# Side-chain substitutions in a helical minibinder against a dioxygenase ferredoxin

The site on the ferredoxin subunit of naphthalene 1,2-dioxygenase from Comamonadaceae poses a mixed chemical problem. Aromatic and aliphatic side chains lie among carboxylates and loops with exposed backbone, so a binder must cover nonpolar surface while satisfying the polar groups beside it.

Target sequence: MSDWHRASALDEVWEGAPLAVEVAGKPIALYRLGEEIHAIGDLCTHEPDVKLSDGYLDGETIECPMHQSCFNVRTGKVLTPPACNDLPVFPVRIEDGQVLVDIEGVEG

Starting binder, 81 residues: SRLRRFIYRNMTPREQRILRHYHAQYRELRREYRLASAAGDREAAAYYAYRIERQRERIPFQYINSGLNFIRRLRRARRAQ

The two are predicted to dock like this:
């Protein structure tokens, strides 16, 4: 079952600039890669009180600011320790200039 | 410098803590570099020099990211009027 919610205006999601949102109580980060918008969990799986959207973005890699665990923003996959677990990935749809996310999302 | 002070003043407390953490990491890398250099450990010194240069990218990025987030907050406030 899907559960679509509005996350942000499309024009708030800028390439190179992660956008933190809270959607139905879930902390989610939005990333722009060209024409694509990707939504993944915003909490580091190693340091769960730390937002990845506050970290260092290099291409498709978001680096946690605390201990430099890296994750792929397209797939949610963990790339480097100390984190060991993937991020949840949320399907995205763009409608009428709005970014919608499906909070029933796939475990990353 | 004036722009960075303006951005810093408008950072959330969480953003400020992250910036301080990056500065603390940078200071530790410089310390490790000095220790390796004093010990004559050329490979370790080269490693820490590389790490210092990489860390130098994170601090300016954090100012840019925080500045962009401040702009987002201003735009949201205008839309709410």

All structures and outcomes here come from a structure prediction model rather than measurement, and real binding may differ.

The starting binder engages the site through helices 2 and 3. Each variant is built on and compared with the reference, the best design up to that point. Residues belong to the binder unless marked as the target's.

## p.Leu19Ile/p.Phe61Val/p.Arg76Glu

This variant comes out far behind in the prediction. On helix 3, Phe61 covers target Tyr56 and Leu57, whereas the smaller valine reaches only Tyr56. Glu76 forfeits the salt bridge to target Glu12, which Arg75 takes up. Position 19 makes no stable contact either way. Reduced packing and charge reversal plausibly both contribute.

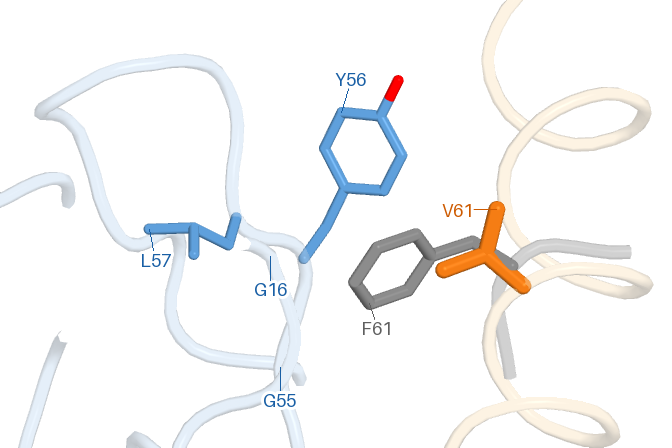
Substitution p.Phe61Val near target Tyr56 and Leu57, with the old side chain gray, the new one orange and target residues blue. In every panel, a dashed line is a polar contact in that particular model; the description keeps to bonds found in a majority of the models.

## p.Asn69Val/p.Arg72Tyr/p.Arg75Phe/p.Arg76Tyr

The model finds this combination much less likely to bind and cannot place it reliably. In the reference, Arg72 hydrogen-bonds to the backbone of target Glu12, Ala17 and Pro18, while Arg75 and Arg76 pair with target Asp11 and Glu12, respectively. Aromatic rings offer neither arginine's charge nor its array of donors. Asn69 only grazes target Pro18.

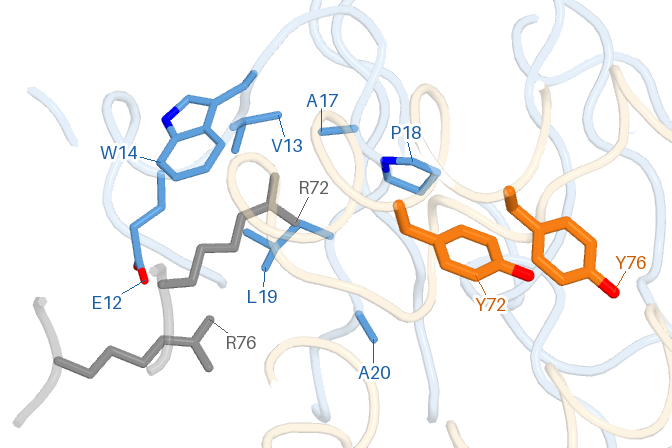
Substitutions p.Arg72Tyr/p.Arg76Tyr near target Glu12, Trp14 and Ala17, overlaid on the reference pose.

## p.Gln25Val/p.Arg58Leu/p.Ile71Ala/p.Arg76Leu

These substitutions are predicted to be strongly deleterious, leaving the binding geometry uncertain. Aliphatic side chains cannot reproduce the hydrogen bonds from Gln25 to target Met66 and Gln68, or the salt bridges from Arg58 and Arg76 to target Glu63 and Glu12. Ile71, marginal against target Trp14, probably matters less.

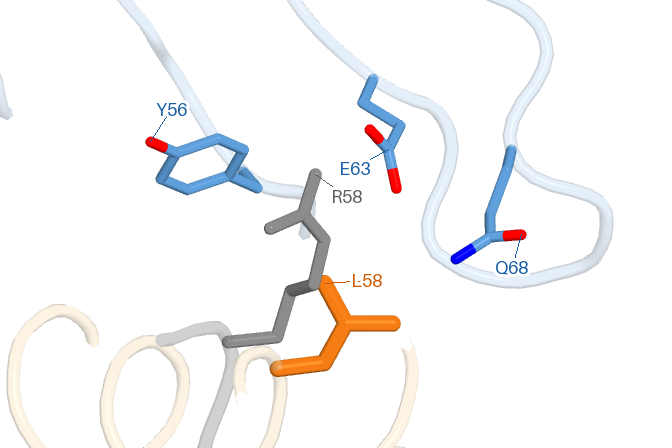
Substitution p.Arg58Leu near target Tyr56, Glu63 and Gln68.

## p.Arg14His/p.His21Tyr/p.Arg79Lys

Predicted binding diminishes sharply, and no dependable complex emerges. Arg14 on helix 2 pairs with target Asp54, a role poorly suited to a shorter, mostly neutral histidine. His21 hydrogen-bonds to the backbone of target Pro65 and Met66, where tyrosine may be too long. Lys79 retains the charge with which Arg79 meets target Asp11.

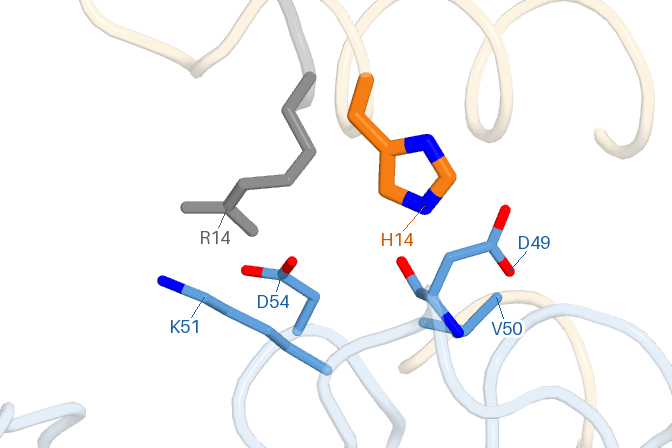
Substitution p.Arg14His near target Lys51 and Asp54, overlaid on the reference pose.

## p.Ile18Phe/p.Glu57Val/p.Phe61Gln

By the model, this variant is far less likely to bind, and its placement is unresolved. Ile18 fits against target Asp54 and Pro65, where phenylalanine may crowd the interface. Target Tyr56 would also lose both a hydrogen bond from Glu57 and the neighboring ring of Phe61.

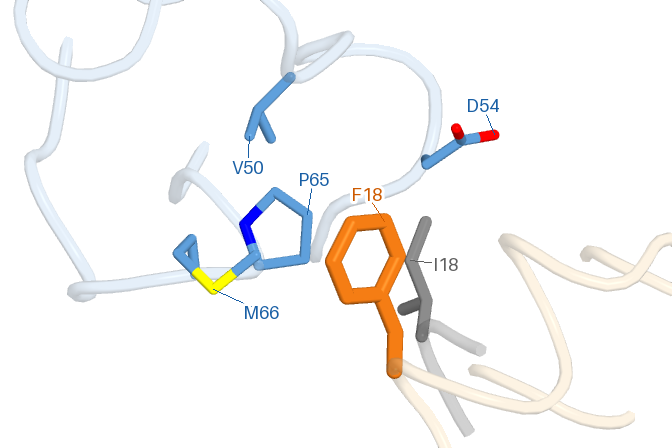
Substitution p.Ile18Phe near target Asp54, Pro65 and Met66.

## p.Ile18Lys/p.Gln25Val/p.Asn65Val

The prediction puts this set well behind, without a trustworthy pose. Lysine might complement target Asp54, but it brings charge to a nonpolar contact with target Pro65. The valine side chains cannot replace the hydrogen bonds of Gln25, or that of Asn65 to the target Ser53 backbone.

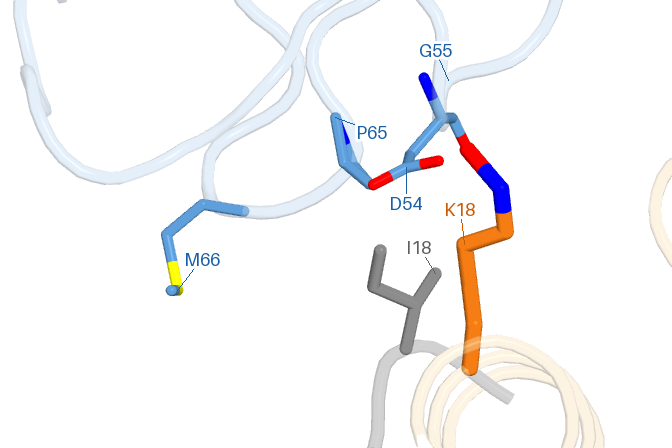
Substitution p.Ile18Lys near target Asp54 and Pro65.

## p.Phe61Tyr/p.Asn65Leu/p.Arg79Lys

This variant comes out ahead in the prediction and becomes the reference, carrying all three substitutions forward. Tyr61 preserves the packing on target Tyr56 and Leu57 and adds hydrogen bonds to the backbone of target Gly55 and Leu57. Leu65 trades asparagine's hydrogen bond for packing against target Ala17 and Asp54.

These gains apparently outweigh the loss of the salt bridge from position 79 to target Asp11 and of Gln25's bond to the target Met66 backbone. Neither new side chain can be credited alone.

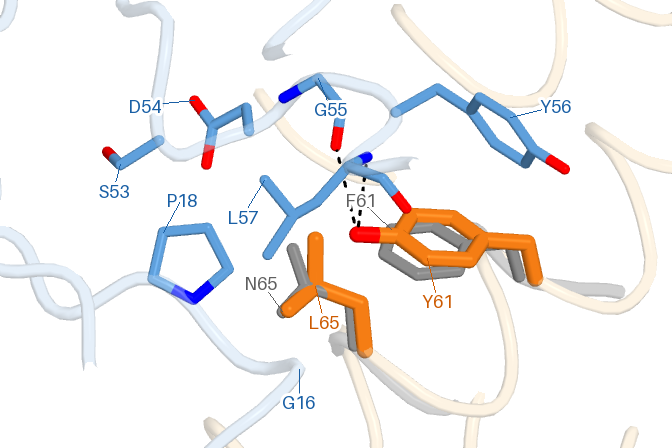
Substitutions p.Phe61Tyr/p.Asn65Leu near target Asp54, Gly55, Tyr56 and Leu57.

## p.Leu35Glu/p.Arg54Met/p.Arg56Pro

A large drop in binding is predicted. None of these positions contacts the target consistently, before or after, so contacts do not explain the result. Proline lacks the amide hydrogen needed within a helix and may distort helix 3.

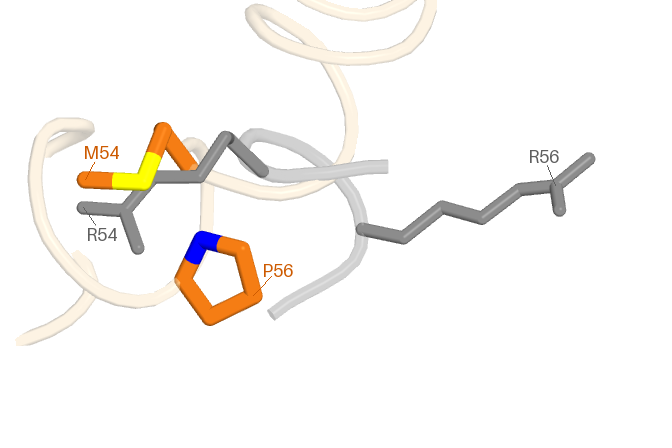
Substitutions p.Arg54Met/p.Arg56Pro, with the reference binder overlaid on the new pose and no target residue close enough to draw.

## p.Tyr22Met/p.Tyr61Met/p.Arg72Phe

The model rates this variant as strongly deleterious and gives it no settled position. The methionines remove the rings that rest on target Pro65 and Tyr56, along with Tyr61's hydroxyl. Phenylalanine might imitate Arg72's packing on target Trp14, Ala17 and Leu19, but not its hydrogen bonding.

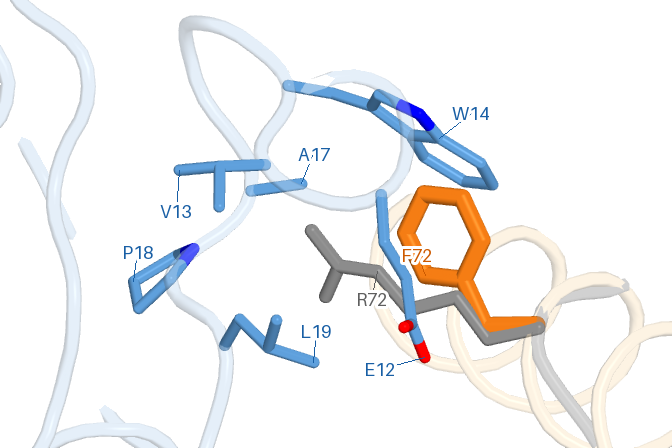
Substitution p.Arg72Phe near target Trp14, Ala17 and Leu19, overlaid on the reference pose.

## p.Arg14Phe/p.His21Phe/p.Arg72Val

Binding becomes much less likely by the model, with no reliable docking arrangement. All three reference side chains combine packing with polar bonds: Arg14 to target Asp54, His21 to the target Met66 backbone, and Arg72 to the loop around target Ala17. Hydrocarbon replacements can supply only packing.

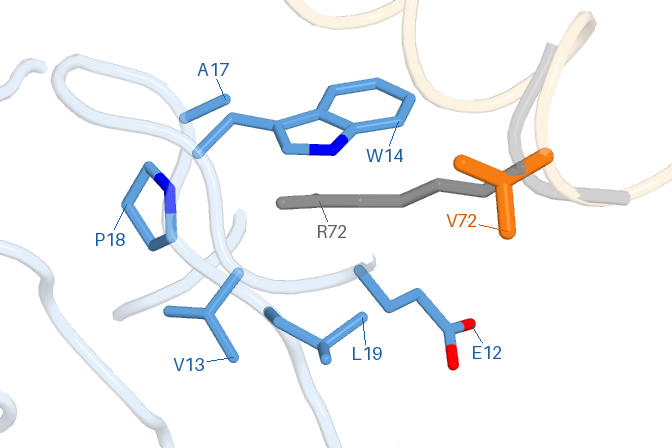
Substitution p.Arg72Val near target Glu12, Ala17 and Pro18, overlaid on the reference pose.

## p.Ile18Leu/p.His21Phe/p.Leu68Met/p.Asn69His

This combination falls far behind in the prediction, its pose in doubt. Leu18 and Met68 are conservative, though they reshape surfaces facing target Pro65 and Trp14, respectively, and position 69 is peripheral. Phe21 again removes a hydrogen-bonding ring beside target Met66, making it a plausible but unisolated cause.

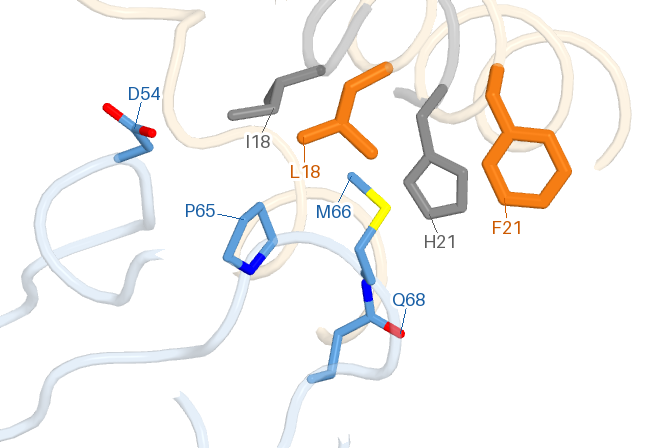
Substitutions p.Ile18Leu/p.His21Phe near target Pro65 and Met66, overlaid on the reference pose.

## p.Arg14Met/p.Ile18Lys/p.Gln25Ile/p.Leu65Val

These changes are predicted to diminish binding greatly, and no convincing complex forms. Met14 cannot form the salt bridge to target Asp54, nor Ile25 the hydrogen bond to target Gln68. Lys18 puts charge at a packing position, while Val65 shortens the side chain facing target Ala17.

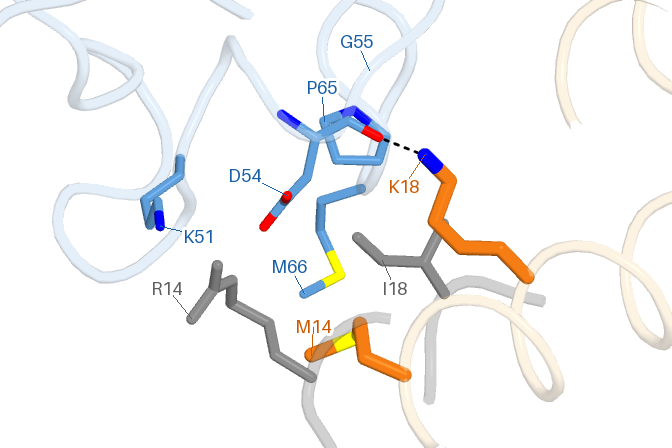
Substitutions p.Arg14Met/p.Ile18Lys near target Lys51, Asp54 and Pro65.

## p.Arg58Phe/p.Leu65Phe/p.Arg72Lys/p.Arg75Gln

The predicted effect is severely deleterious, with the binder's orientation undetermined. Phe58 cannot pair with target Glu63, and Phe65 may overfill the space leucine occupies. Lys72 keeps the charge but lacks the flat guanidinium group that can span several backbone carbonyls. Arg75 makes only glancing contact in this reference.

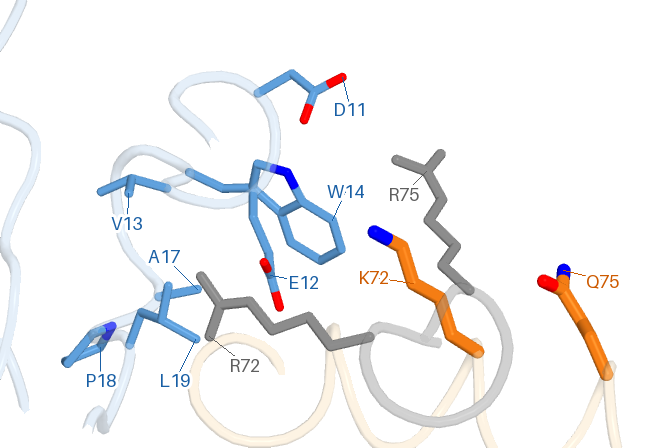
Substitutions p.Arg72Lys/p.Arg75Gln near target Asp11, Glu12 and Trp14, overlaid on the reference pose.

## p.Tyr22Phe/p.Leu65Val/p.Arg75Lys/p.Arg76His

Here the variant comes out well behind in the prediction. Phe22 still rests on target Pro65, and Lys75 remains marginal. However, Val65 loses leucine's packing and merely brushes target Gly16, while His76 reduces the salt bridge with target Glu12 to a hydrogen bond. Gln25 regains its bond to the target Met66 backbone, apparently too little to compensate.

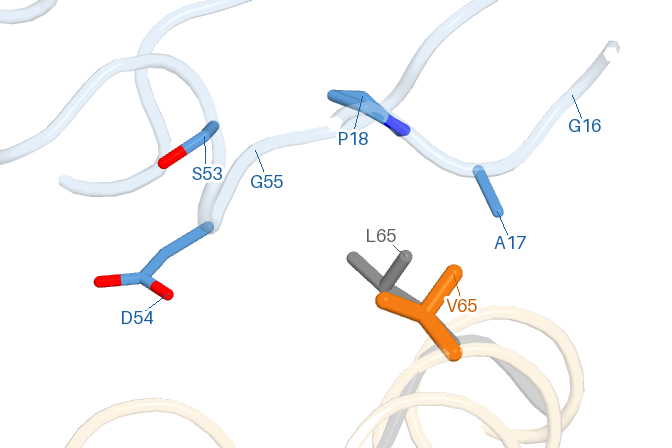
Substitution p.Leu65Val near target Gly16, Ala17 and Asp54.

## p.Ile18Glu/p.Tyr22Trp/p.Leu65Met/p.Leu68Met

The model makes this variant far less likely to bind and finds no secure placement. Glu18 would set a carboxylate beside target Asp54, and Trp22 adds bulk against target Pro65. Flexible methionines may fit target Ala17 and Trp14 less snugly than the branched leucines do.

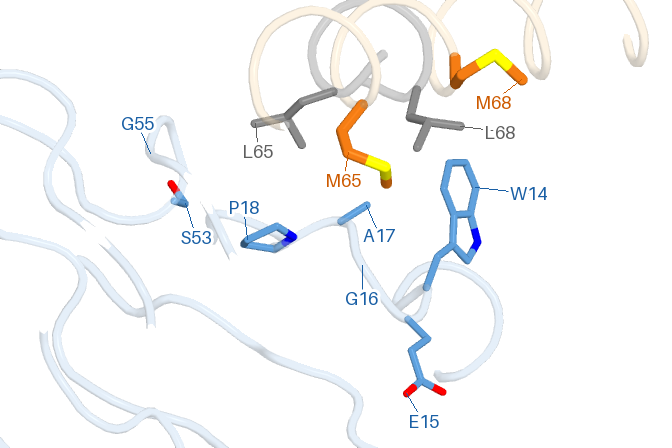
Substitutions p.Leu65Met/p.Leu68Met near target Trp14, Ala17 and Pro18, overlaid on the reference pose.

## p.Arg17Glu/p.Arg54Met/p.Glu57Lys/p.Gln62His

This set is predicted to boost binding, and all four substitutions enter the reference. Lys57 packs against target Tyr56 instead of hydrogen-bonding to it, and Met54 lightly touches the same ring. Glu17 makes no stable contact, and His62, like glutamine, only skims target Asp54.

Elsewhere, Arg58 gains packing on target Gln68, Tyr61 exchanges its bond to target Gly55 for one to the target Gly16 backbone, and Arg14 gives up its salt bridge. Fuller coverage of target Tyr56 may explain the gain, although no substitution is isolated. Met54's presence here also suggests that Pro56 or Glu35 caused the earlier setback.

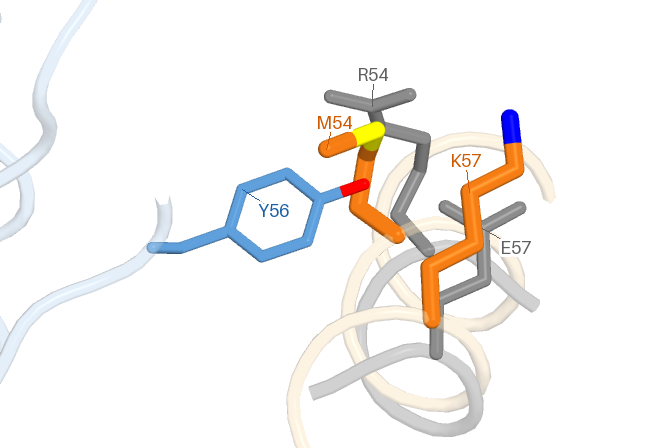
Substitutions p.Arg54Met/p.Glu57Lys near target Tyr56.

## p.Arg14Lys/p.His21Met/p.His62Glu/p.Arg72Trp

Predicted binding diminishes steeply, and the pose becomes unreliable. Arg14 now hydrogen-bonds to the target Asp49 backbone, which lysine may not reach. Met21 and Trp72 are unlikely to reproduce the backbone bonds of histidine and arginine, and Glu62 brings like charge toward target Asp54.

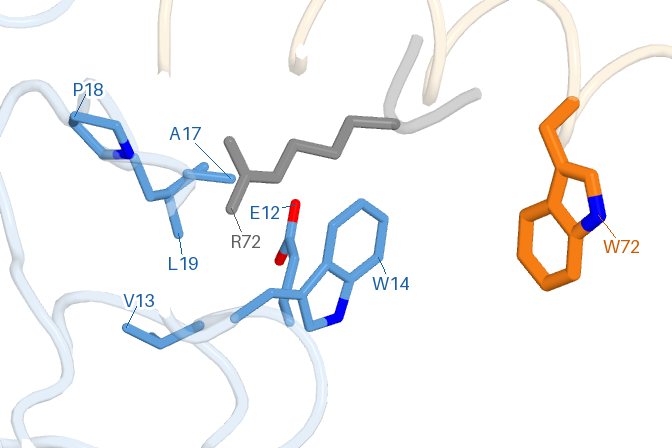
Substitution p.Arg72Trp near target Glu12, Trp14 and Ala17, overlaid on the reference pose.

## The resulting design and the site's preferences

The best design carries p.Arg17Glu/p.Arg54Met/p.Glu57Lys/p.Phe61Tyr/p.Gln62His/p.Asn65Leu/p.Arg79Lys. It comes out far ahead of the starting binder in the prediction, with a confidently modelled interface.

Final binder: SRLRRFIYRNMTPREQEILRHYHAQYRELRREYRLASAAGDREAAAYYAYRIEMQRKRIPYHYILSGLNFIRRLRRARKAQ

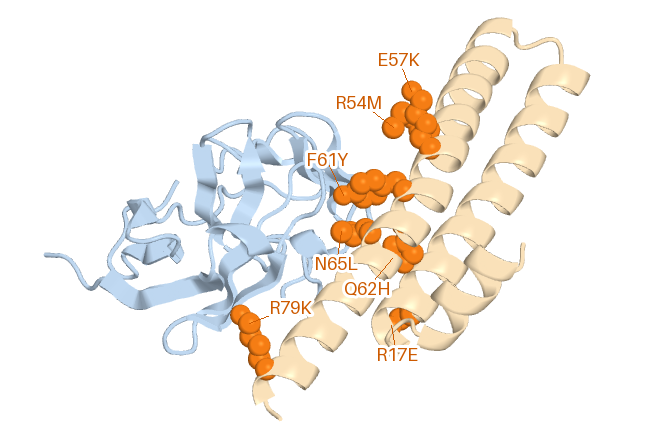
The whole final complex, with the target pale blue, the binder pale orange and side chains that differ from the start as orange spheres.

Because substitutions always come in groups, preferences at single positions are inferences. On helix 3, the predictions favor side chains that both pack and make polar bonds: Arg72 at the loop around target Ala17, Tyr61 against target Tyr56 and Leu57, and Arg58 between target Tyr56 and Glu63. Lys57 adds cover for target Tyr56, and Arg76 pairs with target Glu12. Leucines suit position 65, against target Ala17 and Pro18, and position 68, against target Trp14.

On helix 2, the predictions favor nonpolar packing by Ile18 and Tyr22 on target Pro65, flanked by hydrogen bonds from Arg14, His21 and Gln25 to target Asp49, Met66 and Gln68, respectively.

They disfavor replacing these polar anchors with hydrocarbon, shortening side chains at 61 or 65, placing charge at 18, adding carboxylates near target Glu12 or Asp54, and introducing proline within helix 3.